Side-chain changes in a nanobody designed against a cytochrome c domain

The target is a cytochrome c domain-containing protein from Hyphomicrobiales.

Target sequence: MRGLILGLAALVATSSFAHAAGDSAAGRKVMVQCQVCHGTDGLSKLNYAPNLAGQKYDYLVHALMTYKAGERKSQMMSQVIKSLSDEDIANVAAYYAGIKITVEVPSDK

Starting nanobody, numbered sequentially rather than by an antibody scheme: QVQLVESGGGLVQPGGSLRLSCAASGFTFEESLMTWVRQAPGKGPEWIATIFIGGGTLYDDSTKGRFTISRDNAKNTLYLQMTSLKPEDTALYYCAKFGIVEYGDDFTVYTYRGPGTQVTVSS

Predicted structure:
Amino acid sequence: MRGLILGLAALVATSSFAHAAGDSAAGRKVMVQCQVCHGTDGLSKLNYAPNLAGQKYDYLVHALMTYKAGERKSQMMSQVIKSLSDEDIANVAAYYAGIKITVEVPSDK
Amino acid sequence: QVQLVESGGGLVQPGGSLRLSCAASGFTFEESLMTWVRQAPGKGPEWIATIFIGGGTLYDDSTKGRFTISRDNAKNTLYLQMTSLKPEDTALYYCAKFGIVEYGDDFTVYTYRGPGTQVTVSS
């Protein structure tokens, strides 16, 4: 007896909404808190806070998510991140990543 | 409309203590970072301390260890506890918050400040 069992694999189609790239304009509201240390232009006002201008979007999201998860620690950023939603993170990352920067490589002259 | 009203200033001897209060209205207080600033006669404004939405604090080096910023979100009130006061601390003290003013595709960060409360440290 050969029974053909058609296994119905229930494909659970998880509608994974990939994190849409953040909205830089919406990021302005979030940036108000960040600019105290990192600057409105992403040029840090404090020696212990990095510049954010022109940093890669995916890196900024990753860094903020690791603060939120407690995997990356900072006395200040660990407190700031508690008030940020995932949407806030995406939006403010888009704001700072969208800042155009120009660099000049130092020379011996 | 944003309204900030400071109180608790006064005349105090060197080494004394004061607690300043800032009553806030016209915005969602617990969703705003808050700042204390002082201005002595003939000088520009000087940042003292900031308290962030998540509860973190940042102090200017000249007042670190002597001043403590805190907030009570239930009362919409910001505080500055000052101890070991010196004559150099004599100034008009303001609380402040930041906002965004947008112009089409552009924007600026705007600072709201209260009228201030006078602190005078004198022998």
């Amino acid at each position: 007896m050969r029974g053909l069992i058609l296994g119905l694999a229930a494909l659970v189609a998880t509608s994974s909404f990939a994190h849409a790239a953040g909205d830089s304009a919406a990021g302005r509201k979030v940036m108000v808190q960040c600019q105290v240390c990192h600057g409105t232009d992403g040029l840090s006002k404090l020696n212990y806070a990095p510049n954010l201008a022109g940093q890669k979007y995916d890196y900024l999201v990753h860094a903020l998510m690791t603060y939120k998860a407690g995997e990356r620690k900072s006395q200040m950023m660990s407190q700031v991140i508690k008030s940020l939603s995932d949407e806030d993170i995406a939006n403010v990352a888009a704001y700072y990543a969208g800042i155009k920067i120009t660099v000049e490589v130092p020379s011996d002259k | 409309q944003v309204q900030l009203v400071e109180s608790g200033g006064g005349l105090v001897q060197p080494g004394g203590s004061l607690r300043l209060s800032c009553a806030a209205s016209g915005f969602t207080f617990e969703e705003s970072l808050m700042t204390w600033v002082r201005q002595a006669p003939g000088k520009g404004p000087e940042w003292i301390a900031t308290i962030f939405i998540g509860g973190g604090t940042l102090y200017d080096d000249s007042t670190k260890g002597r001043f403590t910023i805190s907030r009570d979100n239930a009362k919409n009130t910001l505080y500055l506890q000052m101890t070991s006061l010196k004559p150099e601390d004599t100034a008009l003290y303001y609380c402040a918050k930041f906002g965004i003013v947008e112009y089409g595709d552009d924007f600026t960060v705007y600072t709201y400040r209260g009228p201030g409360t006078q602190v005078t440290v004198s022998s």

Every structure and every shift in binding described here comes from prediction, not from measurement.

Due to F107D, the first candidate, the predicted interaction is severely undermined. In the starting design, Phe107 of the binder's CDR3 loop rests against the target's Arg28, Met31, Thr40 and Tyr95, whereas with aspartate the nanobody cannot be placed reliably. A carboxylate might seem a natural partner for the arginine, but the site appears to need the broad nonpolar surface of the ring. The starting design remains the running best.

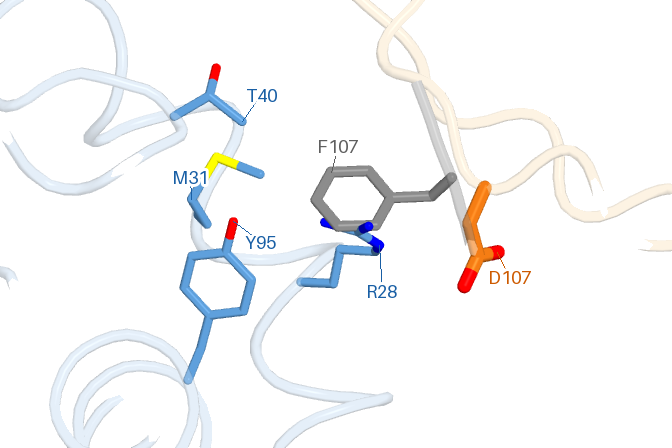
F107D beside the target's Arg28, Met31, Thr40 and Tyr95, with the old side chain in gray, the new one in orange and target residues in blue. These views use one predicted model apiece and draw its polar contacts as dashes; only those that persist from model to model count as bonds in the text.

Grafting I100W onto the running best greatly loosens its modelled grip on the target. The binder's Ile100, in CDR3, makes a compact aliphatic contact with the target's Val32, and the tryptophan variant yields no dependable complex. Both side chains are hydrophobic, so the likely difficulty is fitting a large, rigid indole into the space of an isoleucine.

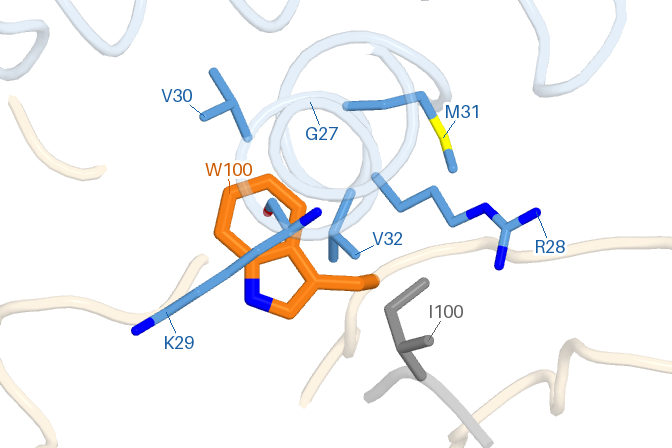
I100W laid onto the earlier design's pose, beside target residues Gly27 to Val32.

Taken alone, the E102D variant may well bind the target as tightly as the running best, according to the prediction. Glu102 in the binder's CDR3 only grazes the target's Arg28, while the shorter aspartate forms a salt bridge with it. A backbone hydrogen bond to that arginine also passes from the binder's Asp105 to its Gly104. The loop seems to exchange one arrangement for another of similar worth, and the change is not adopted.

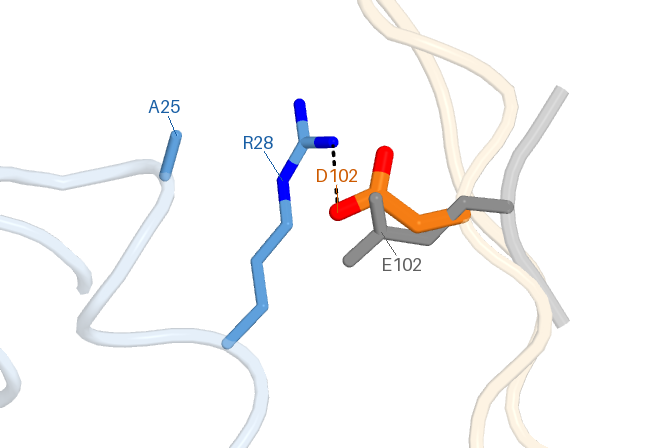
E102D with the target's Ala25 and Arg28.

The computed binding call for V109L against the target is a gain. Val109 in the binder's CDR3 lies against the target's Met31, and leucine lies against the target's Gln35 instead. Leucine is still nonpolar but reaches further and branches away from the backbone, which may let it fit more closely along the glutamine's methylene groups. This candidate becomes the running best.

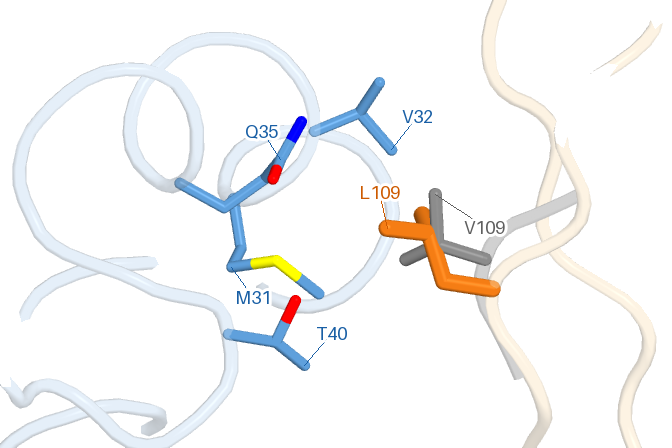
V109L with the target's Met31, Val32, Gln35 and Thr40.

The predicted outcome of G54A is a gain in binding to the target. Gly54 in the binder's CDR2 merely skims the target's Gln33, Gln79 and Ser83, whereas alanine settles against the target's Lys82. Its methyl group plausibly meets the hydrocarbon stem of the lysine, and it may also steady the loop. The change joins V109L in the running best.

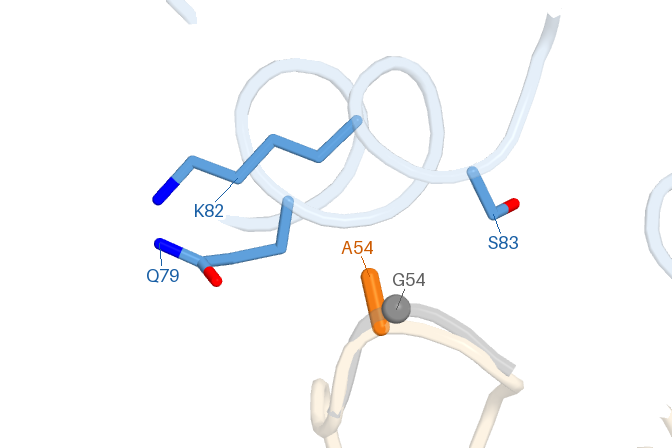
G54A with the target's Gln79, Lys82 and Ser83.

Due to L58D, the interaction is expected to be badly undermined. In the running best, Leu58 of CDR2 nestles against the target's Leu46 and Met76, and with aspartate no convincing bound arrangement emerges. Burying a carboxylate between these nonpolar side chains would strip it of water without offering an opposite charge, which probably accounts for the loss.

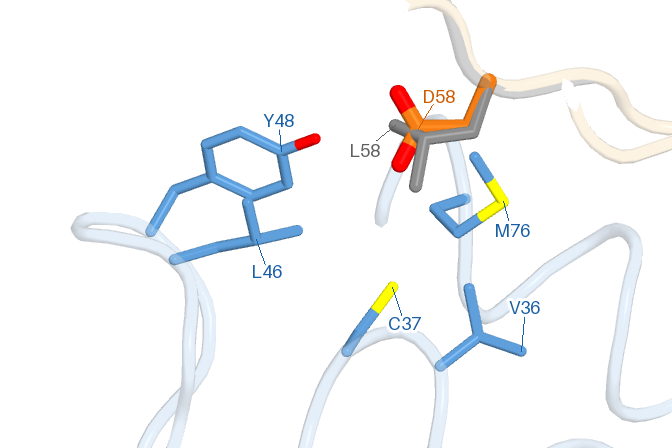
L58D laid onto the earlier design's pose, near the target's Val36, Cys37, Leu46, Tyr48 and Met76.

Grafting F52S onto the running best sharply loosens its predicted grip on the target. The binder's Phe52, in CDR2, spans the target's Gln33, Val36, Met76 and Val80, bridging helical segments that are far apart in sequence. The serine variant has no trustworthy placement. A small hydroxyl side chain presumably leaves this largely hydrophobic patch unfilled.

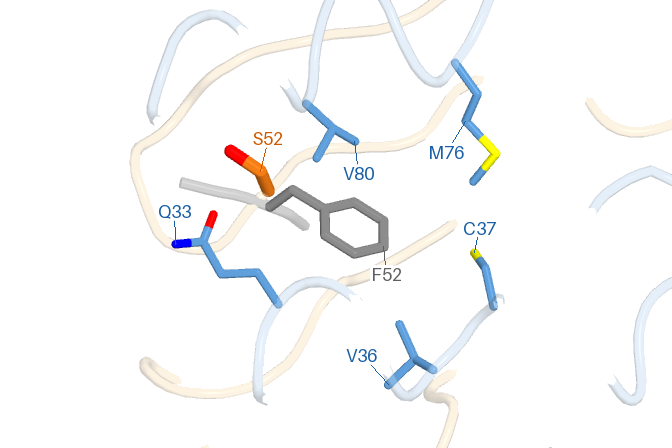
F52S with the target's Gln33, Val36, Cys37, Met76 and Val80.

Taken alone, the I53L variant is predicted to bind the target less tightly than the running best. Ile53 in the binder's CDR2 makes a backbone hydrogen bond to the target's Gln33 and leans on both that residue and the target's Ser83. Leucine preserves all of this, so the contacts do not explain the result. Isoleucine's branching close to the backbone may simply suit the loop better, and it is retained.

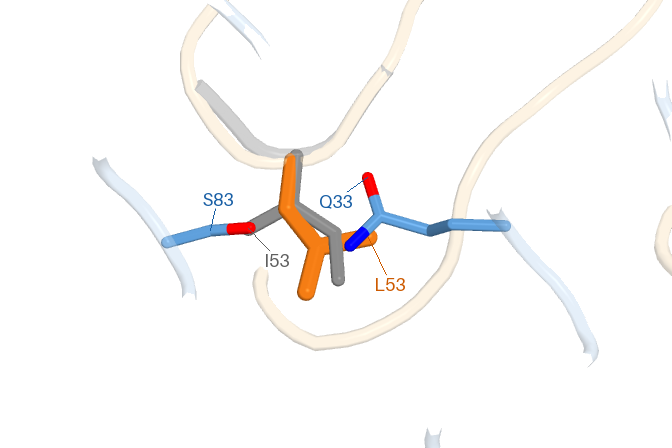
I53L with the target's Gln33 and Ser83.

The computed binding call for A54E against the target is a large loss. The binder's Ala54 sits against the target's Lys82, but glutamate only brushes that lysine and the target's Gln79 and Ser83, forming no salt bridge. The binder's Phe52 also loses touch with the target's Val80. A nearby positive charge does not guarantee an ion pair, and the long acidic side chain seems instead to disturb the seating of CDR2.

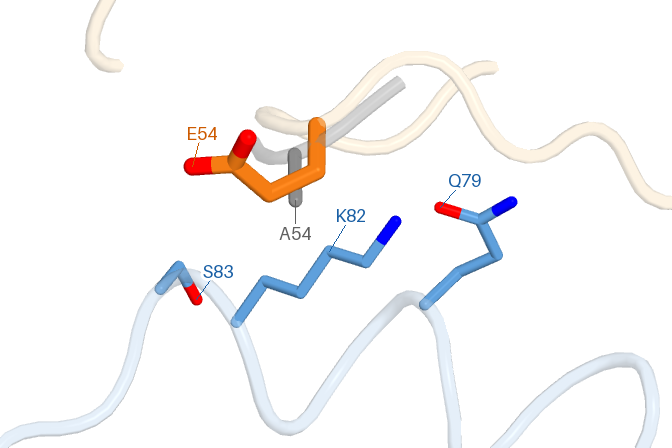
A54E with the target's Gln79, Lys82 and Ser83.

The expected outcome of G56T is a steep loss of binding to the target. Gly56 in the binder's CDR2 has only a glancing contact with the target's Gln79, yet threonine leaves the complex without a reliable structure. So slight a contact explains little. Glycine may allow a backbone turn that a β-branched residue resists, or there may be no room for a side chain.

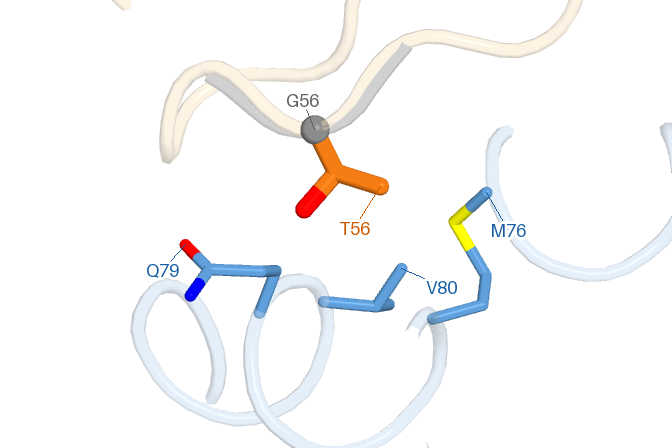
G56T laid onto the earlier design's pose, near the target's Met76, Gln79 and Val80.

Due to F98N, the modelled interaction is strongly undermined. The binder's Phe98, in CDR3, lies on the target's Val36 in the starting design, but in the running best it only lightly meets the target's Val32 and Gln35. Even so, the asparagine variant cannot be positioned with confidence. The ring may matter chiefly as a support within the nanobody, a role that a small polar amide would fill poorly.

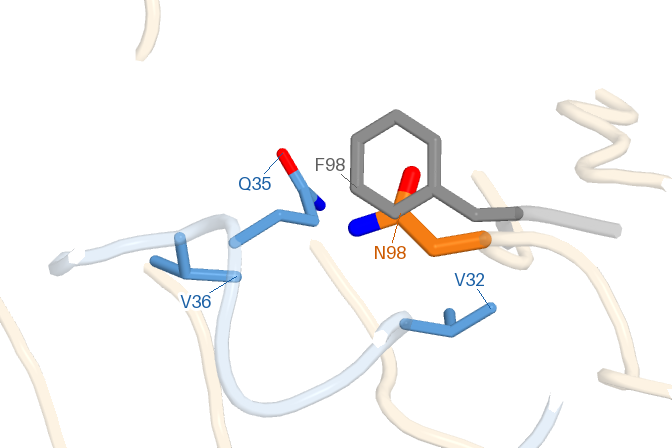
F98N laid onto the earlier design's pose, near the target's Val32, Gln35 and Val36.

Grafting L58E onto the running best is predicted to loosen its grip on the target drastically. The contact of the binder's Leu58 with the target's Leu46 and Met76 gives way to no well-defined complex. Glutamate is a methylene longer than aspartate and fares similarly, which suggests that extra reach cannot make an acidic group acceptable on this nonpolar surface.

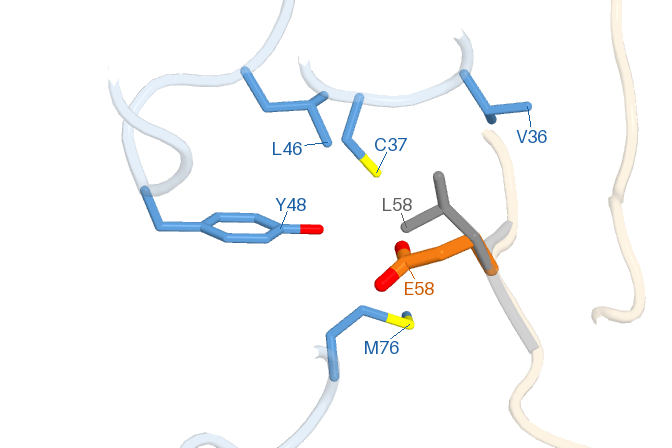
L58E laid onto the earlier design's pose, near the target's Val36, Cys37, Leu46, Tyr48 and Met76.

Taken alone, the D106G variant is expected to bind the target far less tightly than the running best. Asp106 in the binder's CDR3 makes a backbone hydrogen bond to the target's Arg28, and with glycine the binding mode becomes uncertain. Glycine could in principle make the same backbone bond, so the cause is probably indirect. Added flexibility may unsettle the loop beside the binder's Phe107, and removing a negative charge near the arginine may contribute.

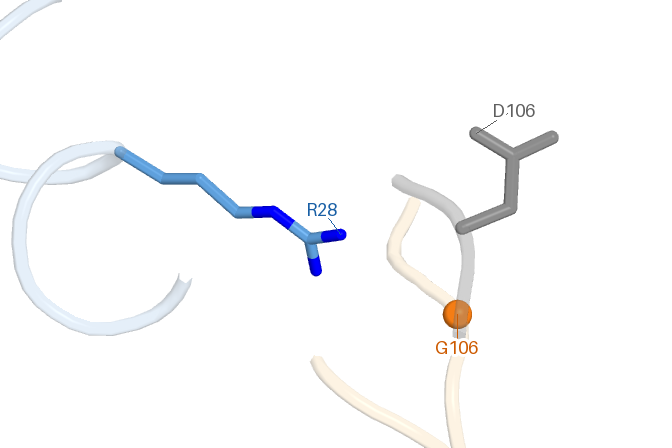
D106G laid onto the earlier design's pose, beside the target's Arg28.

The computed binding call for F52I against the target is a heavy loss. Isoleucine keeps the phenylalanine's contacts with the target's Gln33 and Val80 and adds its Gln79, but no longer reaches its Val36 or Met76. Elsewhere, the binder's Leu33 picks up the target's Val36, while the binder's Ala54 and Leu58 part from the target's Lys82 and Leu46, respectively. The interface appears to shift around the smaller side chain, so hydrophobicity alone seems insufficient here.

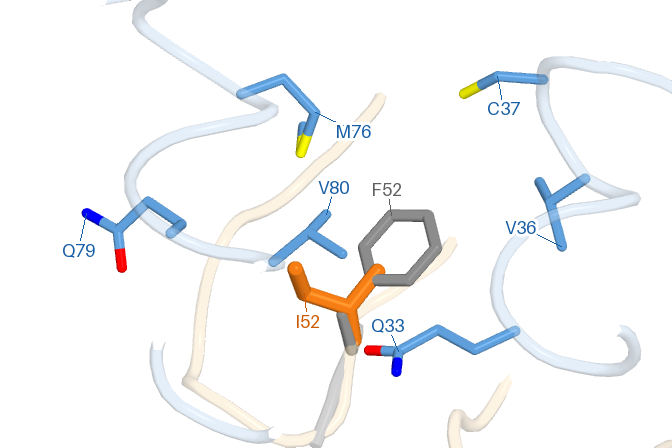
F52I with the target's Gln33, Val36, Cys37, Met76, Gln79 and Val80.

The predicted outcome of F52T is a major loss of binding to the target. Where the binder's Phe52 covers the target's Gln33, Val36, Met76 and Val80, threonine produces no credible bound structure. Serine, isoleucine and threonine differ in polarity, but all are smaller than phenylalanine and none is flat. Their shared result points to a need for the ring's size and shape.

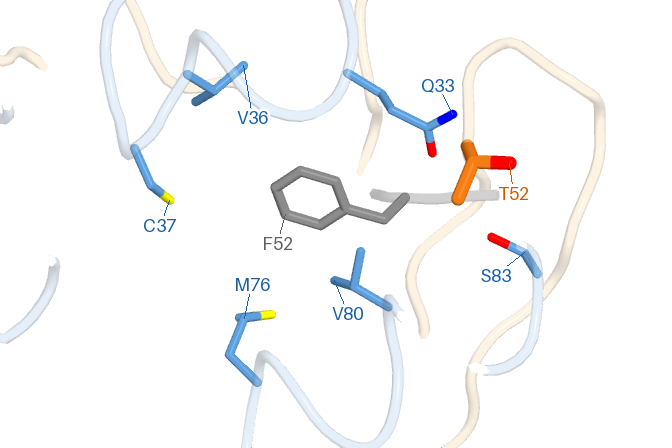
F52T with the target's Gln33, Val36, Cys37, Met76, Val80 and Ser83.

Due to A54L, the computed interaction is greatly undermined. Leucine keeps the alanine's contact with the target's Lys82 and extends to the target's Ser83. However, the binder's Ile53 loses both its own contact with that serine and its backbone hydrogen bond to the target's Gln33, and the binder's Asp106 loses its bond to the target's Arg28. The added bulk seems to win local contact by displacing more useful interactions.

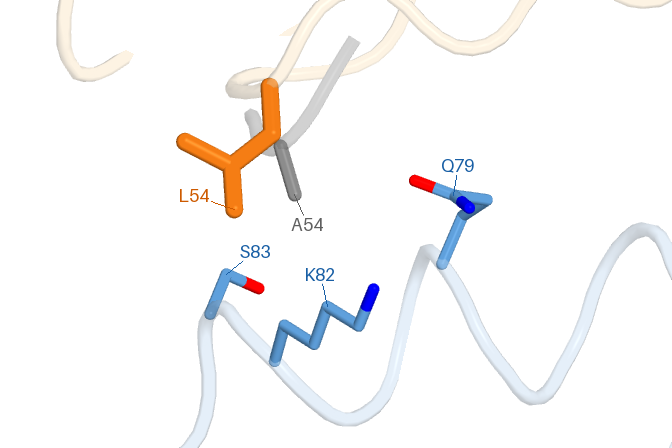
A54L with the target's Gln79, Lys82 and Ser83.

Grafting L33I onto the running best severely loosens its expected grip on the target. Leu33 in the binder's CDR1 presses against the target's Val32 and Gln33, and its isomer gives no dependable placement. Size and hydrophobicity are essentially unchanged, so shape is the likely cause. Moving the branch next to the backbone may crowd neighbouring residues or draw the side chain away from the target helix.

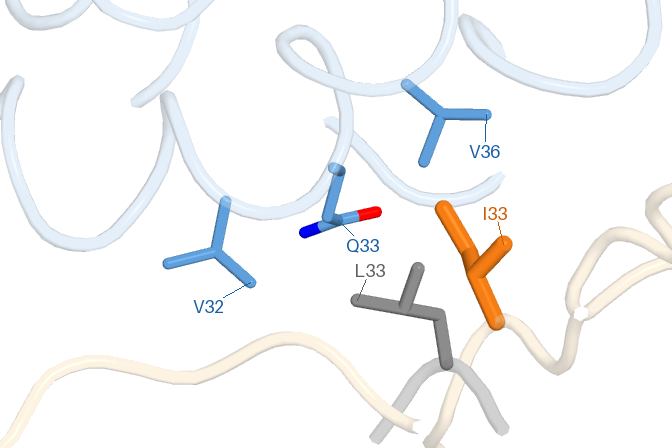
L33I with the target's Val32, Gln33 and Val36.

Taken alone, the A54T variant is predicted to bind the target much less tightly than the running best. Alanine rests only on the target's Lys82, while threonine also meets the target's Gln79 and Ser83 and forms a hydrogen bond to that glutamine's backbone. Yet the binder's Leu58 leaves the target's Leu46, and the binder's Asp106 loses its backbone bond to the target's Arg28. As with glutamate and leucine, a side chain larger than alanine appears to be paid for elsewhere in the interface.

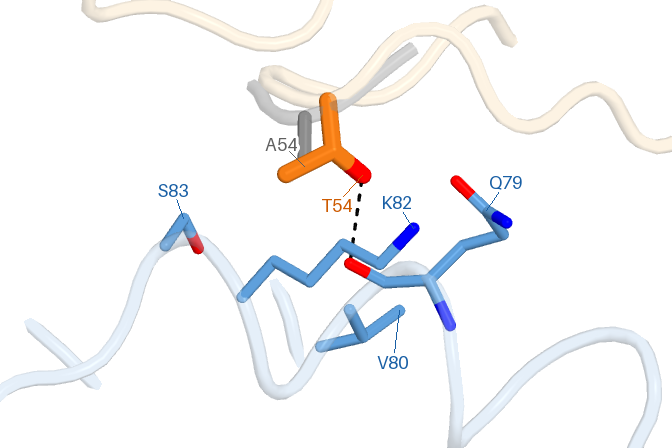
A54T with the target's Gln79, Val80, Lys82 and Ser83.

The computed binding call for I53N against the target is a large loss. The binder's Ile53 lies against the target's Gln33 and Ser83, with a backbone hydrogen bond to the former, and the asparagine variant has no reliable position on the target. Polar neighbours might seem to invite an amide. Read alongside the milder loss with leucine, however, the result suggests that nonpolar bulk matters most here and that branching refines the fit.

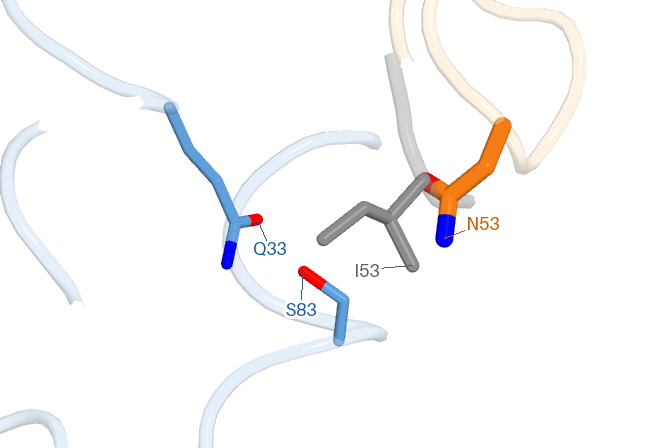
I53N with the target's Gln33 and Ser83.

The best design overall is V109L/G54A, which has a confidently modelled interface and is predicted to bind far better than the starting nanobody.

Final sequence: QVQLVESGGGLVQPGGSLRLSCAASGFTFEESLMTWVRQAPGKGPEWIATIFIAGGTLYDDSTKGRFTISRDNAKNTLYLQMTSLKPEDTALYYCAKFGIVEYGDDFTLYTYRGPGTQVTVSS

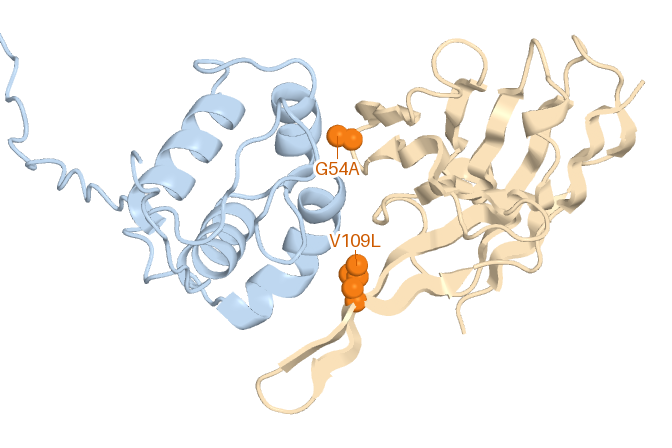
The whole final complex, with the target in pale blue, the binder in pale orange and the side chains changed by V109L/G54A as orange spheres.

The predictions favor a binder that meets this mostly helical site with closely fitted nonpolar side chains. The binder's Phe52 supplies an aromatic ring across the target's Gln33, Val36, Met76 and Val80, and its Phe107 supplies another against the target's Arg28, Met31, Thr40 and Tyr95. Around them, the preferred binder residues are leucine at 33, isoleucine at 53, leucine at 58 for the target's Leu46 and Met76, and leucine at 109 for the target's Gln35. At binder position 54, facing the target's Lys82, a methyl group does better than either no side chain or any larger one tried.

The modelled polar contacts center on the target's Arg28, which in the final design forms a salt bridge with the binder's Glu102 and backbone hydrogen bonds with its Asp105 and Asp106. Aspartate serves about as well at 102 in the starting design. The predictions also favor keeping the binder's Gly56, Phe98 and Asp106, possibly because they hold the loops in shape. On the binder, they argue against acidic residues at 58 and 107, smaller nonaromatic residues at 52, an amide at 53 and tryptophan at 100, and against treating leucine and isoleucine as interchangeable at 33 or 53.